# Antibody mutants against ferredoxin-thioredoxin reductase

The target is the catalytic chain of ferredoxin-thioredoxin reductase from Synechocystis sp., an iron-sulfur enzyme that passes electrons from ferredoxin to thioredoxin.

Target sequence: MTSSDTQNNKTLAAMKNFAEQYAKRTDTYFCSDLSVTAVVIEGLARHKEELGSPLCPCRHYEDKEAEVKNTFWNCPCVPMRERKECHCMLFLTPDNDFAGDAQDIPMETLEEVKASMA

Starting antibody Fv: VH: EVQLVESGGGLVQPGGSLRLSCAASGFKFDIFKMNWVRQAPGKGLEWVGEIRSKKKEYTTHYAESVKGRFTISRDDSKNSLYLQMNSLKTEDTAVYYCARESPPGWGKLNDGHTASPWGQGTTVTVSS VL: DIVMTQTPLSLSVTPGQPASISCKSSQSLDKSYGYTYLNWVLQKPGQSPQRLIYEVSNRDSGVPDRFSGSGSGTDFTLKISRVEAEDVGVYYCMQDLSPLTFGQGTKLEIK

The predicted pose of the binder on its target:
């Protein structure tokens, strides 16, 4: 395992822990399909590594560095903080059609998704 | 990959009935709202109706032109969507498509590389 | 229901020239944080519809960069910078709020 792979796994674990803690704190739930949750958490980890901040992975940006500095779309984004609106389907209110009952996701599920994306 | 395959079309007389099916694969079918959309020969796309997920109690809504005659149902255990068409009129002649909803933010990361939530369609012809 | 209105309904274009299609909705499709529920769909002759553009300006996989979408609120535009023969077909704007509704379609032909 290279030092780059070790750092990526640490960042992935950090984003997992953030997502789990934030879901519990805000009374929101992961998607009933946890593969969606895993893809989004991997995207947050990738942006954290590449940009230094967990910029939302589900949007197109013309200039990601400018968006990181703007902070609006850094997870948890302003819409999520203000209205519990997460367009990545990461943090879902219980009445959302896609909400599951989980607020935790196994690390091996994240590792499987990351490996399938290599 | 996301796939939707319609079947059950054919030739039927006015007043008759047909049942269309849509087989889904490549995504978690049971969490999505599903739509039926039709296209009469030489015409544009027209929404027929929708059915919500189990979480929304499978609630259905219909275009006024088909209300009372068409019934949408789904069987999540079979990844299948259905359209029961009764009291068919010549105006119901069309290609019928099933279509999955596309929630905001879903497509880029969650539908894979080539997601297209439209099927190929099945043709219904209502004539004497 | 949200009514979607396209102009023009027919467009005849010399190859290599640009094309522009307008779509107006009867109510705003905007969210306060920038998501907008506007899609563009192309139906080539003899084929089923296929999505080109989602959420105003995002091209689907495999869609050439000569296609671009723009707009906000109730006014949206699809542009083709240089029309090619393979671009012929009918273009629909659609909104993916409930219920799903479509513009009337714009038939693009080669002059």
């Amino acid at each position: 395992m290279t030092s780059s792979d070790t750092q990526n796994n640490k960042t992935l674990a950090a984003m997992k822990n953030f997502a789990e803690q934030y879901a519990k704190r805000t009374d929101t739930y992961f998607c009933s399909d946890l593969s969606v949750t895993a893809v989004v958490i991997e995207g947050l980890a990738r942006h954290k590594e590449e940009l230094g901040s967990p910029l939302c992975p589900c949007r197109h940006y013309e200039d990601k560095e400018a968006e990181v500095k703007n902070t609006f779309w850094n997870c948890p984004c302003v819409p999520m903080r203000e209205r519990k609106e997460c367009h990545c389907m990461l943090f879902l209110t219980p009445d959302n059609d896609f909400a599951g009952d989980a607020q935790d996701i196994p690390m091996e599920t994240l590792e499987e998704v990351k490996a399938s994306m290599a | 990959e996301v796939q939707l395959v319609e079947s059950g079309g054919g030739l039927v007389q006015p007043g008759g009935s047909l049942r269309l099916s849509c087989a889904a694969s490549g995504f978690k079918f049971d969490i999505f709202k599903m739509n039926w959309v039709r296209q009469a020969p030489g015409k544009g796309l027209e929404w027929v109706g929708e059915i919500r997920s189990k979480k929304k109690e499978y609630t259905t809504h219909y275009a006024e032109s088909v209300k009372g005659r068409f019934t949408i149902s789904r069987d999540d255990s079979k990844n299948s969507l259905y359209l029961q068409m009764n009291s068919l009129k010549t105006e119901d002649t069309a290609v019928y498509y099933c279509a999955r909803e596309s929630p905001p933010g879903w497509g880029k990361l969650n539908d894979g590389h080539t997601a297209s939530p439209w099927g190929q369609g099945t043709t219904v012809t209502v004539s004497s | 229901d949200i009514v979607m209105t396209q102009t023009p309904l027919s467009l005849s274009v010399t190859p290599g020239q640009p094309a522009s299609i307008s779509c107006k909705s009867s109510q705003s499709l905007d969210k306060s944080y920038g998501y907008t529920y506007l899609n563009w769909v192309l139906q080539k002759p003899g084929q089923s519809p296929q999505r080109l553009i989602y959420e105003v300006s995002n091209r689907d996989s495999g869609v050439p960069d000569r296609f671009s979408g723009s707009g906000s609120g109730t006014d949206f535009t699809l542009k083709i910078s240089r029309v090619e023969a393979e671009d012929v077909g009918v273009y629909y704007c659609m909104q993916d709020l409930s219920p799903l509704t479509f513009g009337q379609g714009t038939k693009l032909e080669i002059k």

The site on the target combines a helix bearing Ser35, Val36, Val39 and Val40 with several loops. These supply nonpolar side chains, including Pro57, Met89 and Phe98, and acidic ones, including Asp33, Asp95 and Asp97.

Antibody residues are marked VH or VL, and unmarked residues belong to the target. Numbering runs sequentially along each chain and follows no antibody scheme. Every structure and outcome here comes from computation, and none from measurement. Each mutant is built on and compared with the template, the best design up to that point, beginning with the starting Fv.

## 1. VL Tyr33 to Asp

What happens when an aromatic residue in CDR-L1 becomes a small acid? Predicted binding is slightly weaker, and the template stays.

VL Tyr33 rests against target Phe72, Pro79 and Arg83. Removing the ring may cost that packing, but the mutant cannot be placed reliably on the target, so the aspartate's contacts are unknown.

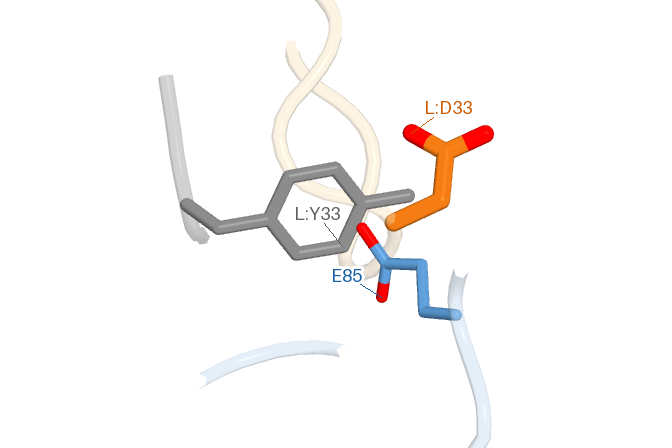
VL Tyr33 to Asp near target Glu85, with the earlier binder overlaid on the new pose, the old side chain in gray, the new in orange and the target in blue. The close-ups each come from a single predicted structure, whose polar contacts are dashed; the text follows the consensus of the predictions, so the two can differ.

## 2. VH Trp106 to Tyr

How does a smaller aromatic ring fare at this CDR-H3 position? The mutant scores below the template and is set aside.

VH Trp106 lies against target Val36, Met89 and Phe98. Tyrosine's hydroxyl might suit these nonpolar neighbours poorly, though the modelled complex is too uncertain to show a cause.

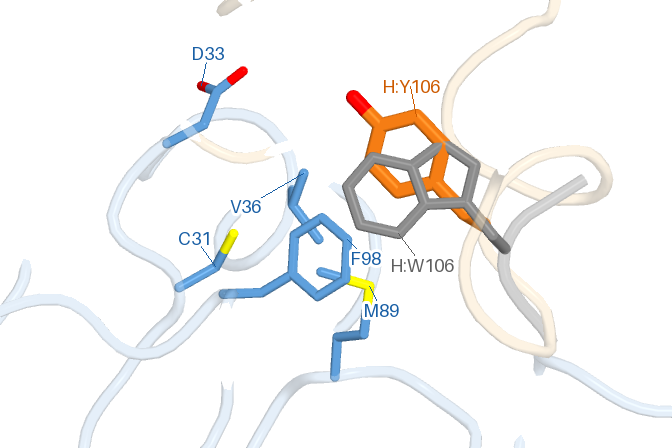
VH Trp106 to Tyr among target Cys31, Asp33, Val36, Met89 and Phe98.

## 3. VH Lys55 to Arg and VH Glu101 to Met

What follows from exchanging one basic residue for another while removing an acid? Predicted affinity is lower, so neither mutation is kept.

VH Lys55, in CDR-H2, hydrogen-bonds to the backbone of target Pro94 and runs alongside Asp95, Asn96 and Asp97. VH Glu101, in CDR-H3, touches target Phe98 but sits near the like charge of Asp97. Removing that repulsion looks attractive, yet the mutant has no dependable binding geometry, and the loss cannot be assigned to either mutation.

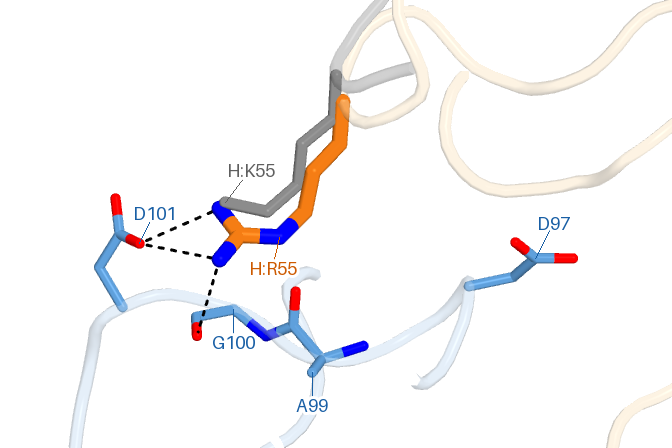
VH Lys55 to Arg, overlaid on the new pose, with target Asp97, Ala99, Gly100 and Asp101.

## 4. VH Pro103 to Met

What does a long, flexible side chain do in place of a CDR-H3 proline? Predicted binding is far stronger, and this mutant becomes the template.

VH Pro103 contacts target Met89 and Phe98. Methionine keeps these partners and also reaches Cys31 and Val36, which suggests that it fills a hydrophobic patch between helix and loops. The surroundings adjust too: VH Pro104 meets Met89 as VH Trp106 leaves it, VL Tyr33 gains a hydrogen bond to Thr93, and VH Lys56 loses its bond to the Asp95 backbone.

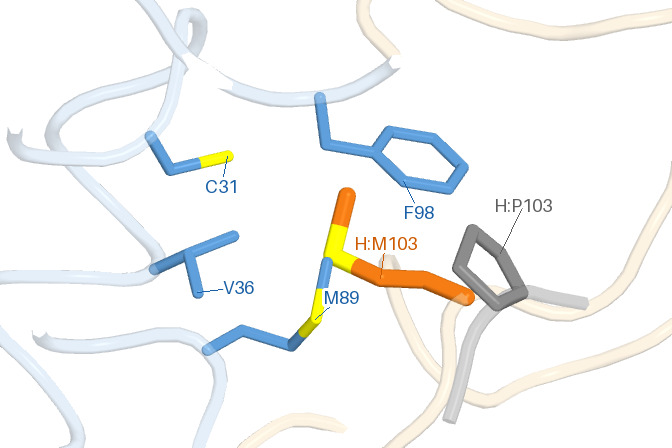
VH Pro103 to Met, overlaid on the new pose, with target Cys31, Val36, Met89 and Phe98.

## 5. VH Lys56 to Arg and VH Asn110 to Gln

Does lengthening a base in CDR-H2 and an amide in CDR-H3 matter? Predicted affinity is essentially unchanged, and the template stays.

VH Arg56 preserves the salt bridge to target Asp97 and adds a hydrogen bond to the Asp95 backbone. VH Gln110 settles against Val39, which the asparagine only grazes. Losses elsewhere may cancel these gains, since VH Pro104 parts from Met89 and VL Tyr33 from Thr93 and Asn96.

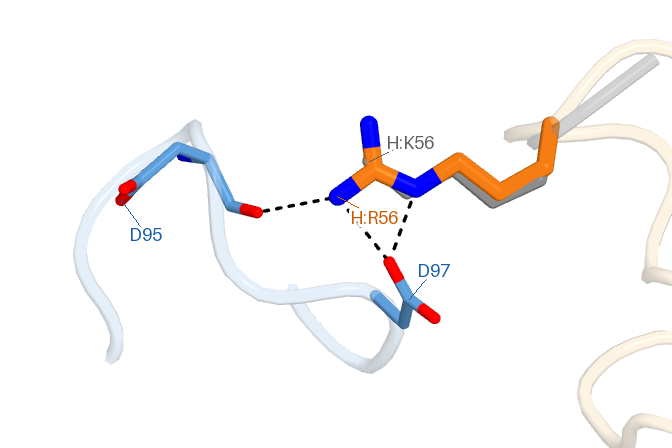
VH Lys56 to Arg beside target Asp95 and Asp97.

## 6. VH His113 to Thr

How does threonine compare with histidine late in CDR-H3? The mutant is predicted to bind slightly worse and is dropped.

VH His113 hydrogen-bonds to target Asp33 and leans on Val36. Threonine makes no lasting contact, probably because it is too short to reach. VH Met103 also loses touch with Met89.

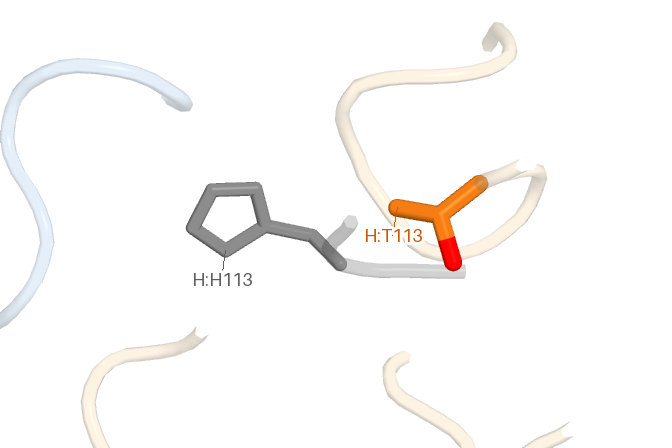
VH His113 to Thr, overlaid on the new pose, with no target residue near enough to draw.

## 7. VH Phe32 to Tyr and VH Lys56 to Arg

What if the CDR-H2 arginine comes with an added hydroxyl in CDR-H1? This pair scores slightly above the template, and both mutations are carried forward.

VH Tyr32 sits against target Phe98, as the phenylalanine does. VH Arg56 again bonds to the Asp95 backbone while holding Asp97, a combination that suits its broad guanidinium group. That bond may help, but it also appears in mutant 5 without a net gain, and neither mutation is tested alone.

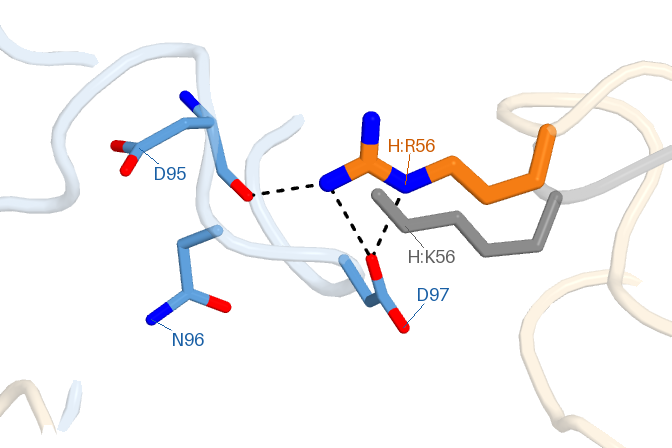
VH Lys56 to Arg with target Asp95, Asn96 and Asp97.

## 8. VH Tyr32 to Met

What is the effect of trading this CDR-H1 ring for a flexible chain? Predicted affinity is far lower, so the tyrosine stays.

Methionine still touches target Phe98, but VH Met103 loses Cys31, Val36 and Met89. New backbone hydrogen bonds, from VH Lys55 to Asn96 and from VH Trp106 to Val36, do not make up the difference. A reasonable inference is that a ring at VH position 32 helps hold CDR-H3 against the hydrophobic patch.

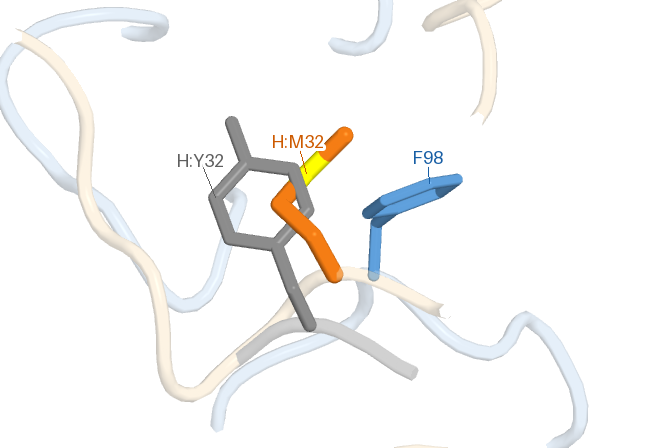
VH Tyr32 to Met next to target Phe98.

## 9. VH Asn110 to Asp and VH His113 to Phe

How does CDR-H3 respond to a new acid and a nonpolar ring? Predicted binding is slightly weaker, and the template is retained.

VH Asn110 only brushes target Val39, and the aspartate finds no steady partner. VH Phe113 contacts Ser35 and Val36 but cannot make histidine's hydrogen bond to Asp33. Together with mutant 6, this hints that histidine's mix of reach and polarity is useful. However, the added acid or the packing lost by VH Met103 and VH Pro104 could also be responsible.

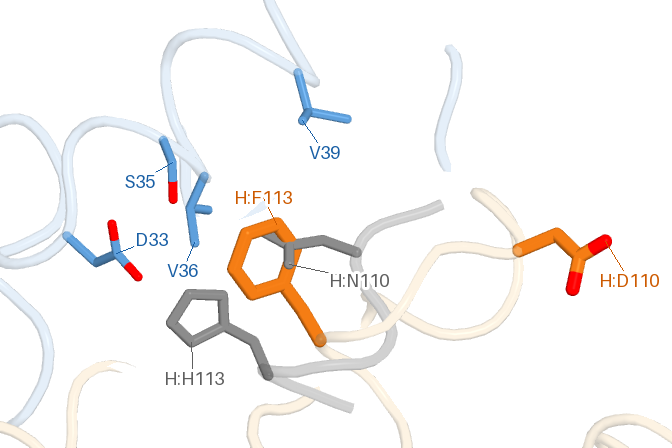
VH His113 to Phe and VH Asn110 to Asp with target Asp33, Ser35, Val36 and Val39.

## 10. VL Tyr33 to Asp and VL Tyr35 to Phe

What comes of changing two CDR-L1 tyrosines together? The mutant is predicted to bind far better and becomes the template.

In the outgoing template, VL Tyr33 hydrogen-bonds to target Asp95 and touches Asn96, while VL Tyr35 bonds to the Cys86 backbone and touches Met89. Afterwards, VL Asp33 only skims Glu85 and His87, and VL Phe35 lies against His87 and Met89. VH Lys55 gains a bond to the Asn96 backbone.

The ring may seat better without its hydroxyl, but these contacts do not fully explain so large a gain. VL Tyr33 to Asp alone is slightly unfavorable in mutant 1, on a different template, so the credit here stays with the pair.

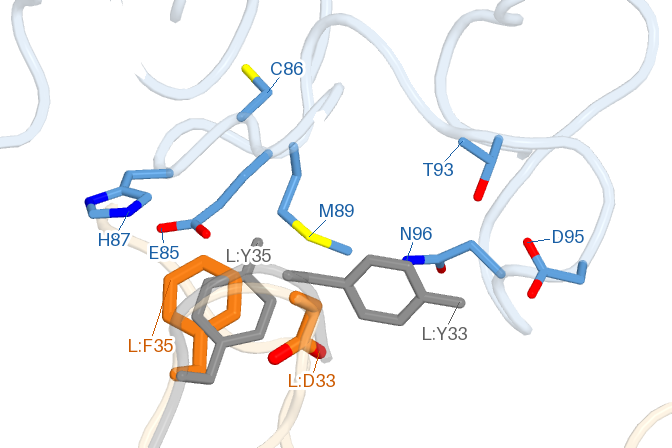
VL Tyr33 to Asp and VL Tyr35 to Phe with target Glu85, Cys86, His87, Met89, Asp95 and Asn96.

## 11. VH Trp106 to Val

How does a small branched residue do in place of the CDR-H3 tryptophan? Predicted affinity is slightly higher, and valine enters the template.

By this stage VH Trp106 contacts target Val39 and Cys58. Valine instead tucks against Cys88 and Met89, while VH His113 gains a hydrogen bond to Ser35 and VH Pro104 leaves Phe98. A compact nonpolar group seems to suffice, so size alone may not explain tyrosine's result in mutant 2.

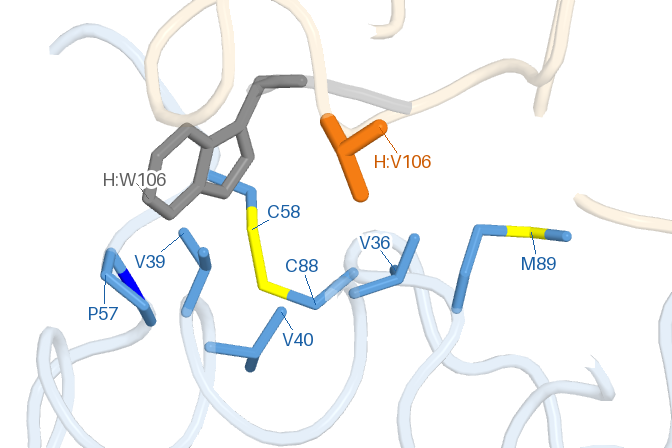
VH Trp106 to Val among target Val36, Val39, Val40, Pro57, Cys58, Cys88 and Met89.

## 12. VH Val106 to Ile

Does one more carbon here make a difference? The mutant scores about level with the template, which keeps valine.

Isoleucine retains target Cys88 and Met89 and extends to Val36. VH Lys108 gains a hydrogen bond to His60, while VH His113 loses its bond to Ser35. The position appears to accept either branched side chain.

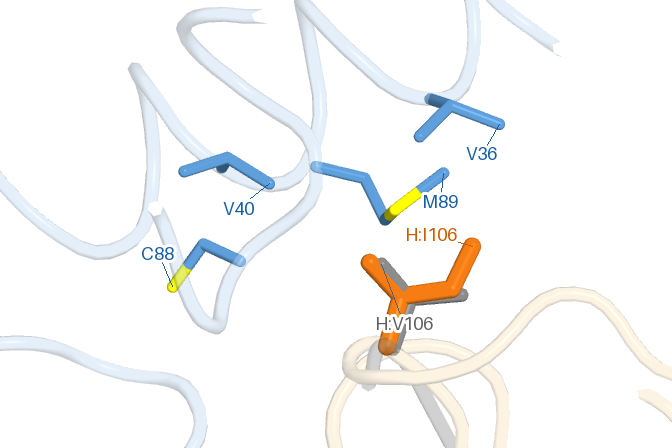
VH Val106 to Ile with target Val36, Val40, Cys88 and Met89.

## 13. VH Glu101 to Ser and VH Leu109 to Ala

What happens when two CDR-H3 side chains are shortened? Predicted binding is weaker, and both mutations are left behind.

VH Leu109 spans target Val39, Val40, Pro57 and Cys58, whereas alanine reaches only Pro57. VH Ser101 gives up the glutamate's contact with Phe98. Main-chain hydrogen bonds form from VH Val106 to His87 and from VH Gly107 to Cys58, but the lost packing probably outweighs them. Each mutation's share is unknown.

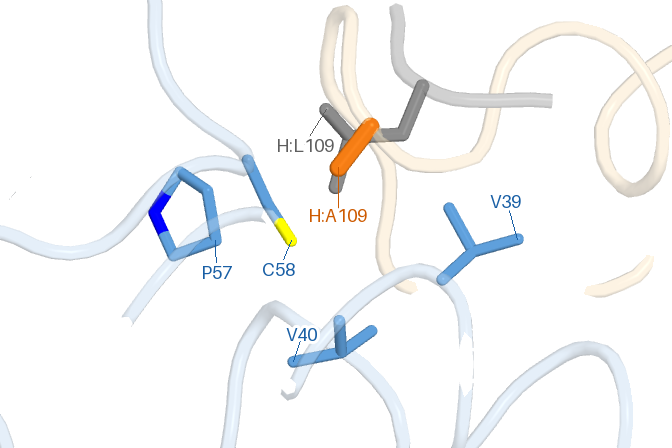
VH Leu109 to Ala with target Val39, Val40, Pro57 and Cys58.

## 14. VL Gly34 to Gln

What does a polar side chain do where CDR-L1 has a glycine? The mutant is predicted to bind worse, so glycine remains.

VL Gly34 is only marginally in contact with target Glu85 and His87. Glutamine presses against His87 and hydrogen-bonds to it, but VH Lys55 loses its bond to the Asn96 backbone and VH His113 its bond to Ser35. The added bulk may shift the antibody enough to disturb distant contacts.

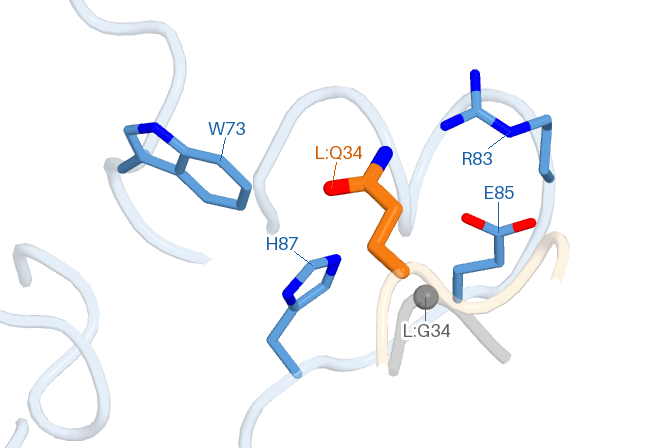
VL Gly34 to Gln with target Trp73, Arg83, Glu85 and His87.

## 15. VH Ser102 to Glu

How does an acid fare in place of this CDR-H3 serine? It scores below the template and is not adopted.

Either residue makes only glancing contact with target Phe98, and VH His113 gains some packing against Ser35, so the contacts do not explain the result. Extra negative charge facing an acidic site is one possible cause.

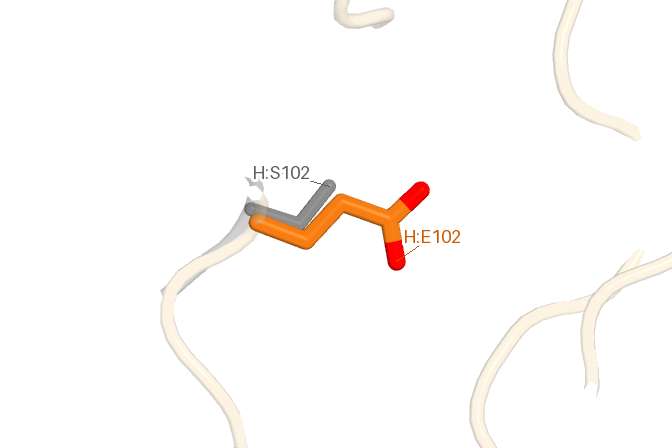
VH Ser102 to Glu, with no target residue near enough to draw.

## The resulting design

Mutant 11 is the best overall, with a confidently modelled interface and far stronger predicted binding than the start. It carries VH Phe32 to Tyr, VH Lys56 to Arg, VH Pro103 to Met, VH Trp106 to Val, VL Tyr33 to Asp and VL Tyr35 to Phe.

Its sequence: VH: EVQLVESGGGLVQPGGSLRLSCAASGFKFDIYKMNWVRQAPGKGLEWVGEIRSKKREYTTHYAESVKGRFTISRDDSKNSLYLQMNSLKTEDTAVYYCARESMPGVGKLNDGHTASPWGQGTTVTVSS VL: DIVMTQTPLSLSVTPGQPASISCKSSQSLDKSDGFTYLNWVLQKPGQSPQRLIYEVSNRDSGVPDRFSGSGSGTDFTLKISRVEAEDVGVYYCMQDLSPLTFGQGTKLEIK

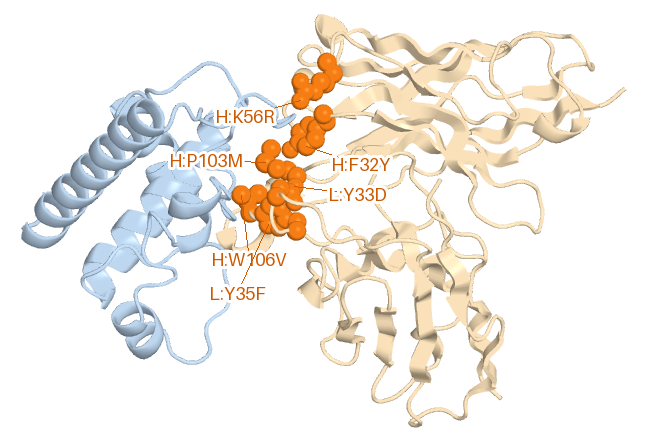
The whole final complex, with the target pale blue, the antibody pale orange and side chains that differ from the start as orange spheres.

## What this target wants from a binder

The predictions favor a nonpolar CDR-H3 surface: methionine at VH 103 reaching target Cys31, Val36, Met89 and Phe98, valine or isoleucine at VH 106 against Cys88 and Met89, and leucine at VH 109 across Val39, Val40, Pro57 and Cys58. They also favor an aromatic ring at VH 32 beside Phe98.

Around this core, the preferred designs meet the acidic loop with basic residues. VH Arg52 and VH Arg56 form salt bridges with target Asp97, and VH Lys55 bonds to the nearby backbone. VH His113 offers a hydrogen bond to Asp33 or Ser35. Near His87, VL Asp33 and VL Phe35 are favored as a pair, with VL Gly34 between them.

The predictions argue against methionine at VH 32, tyrosine at VH 106, glutamate at VH 102, glutamine at VL 34, and shortening VH 101 and VH 109 together. They also favor judging any new contact by what the rest of the interface gives up for it.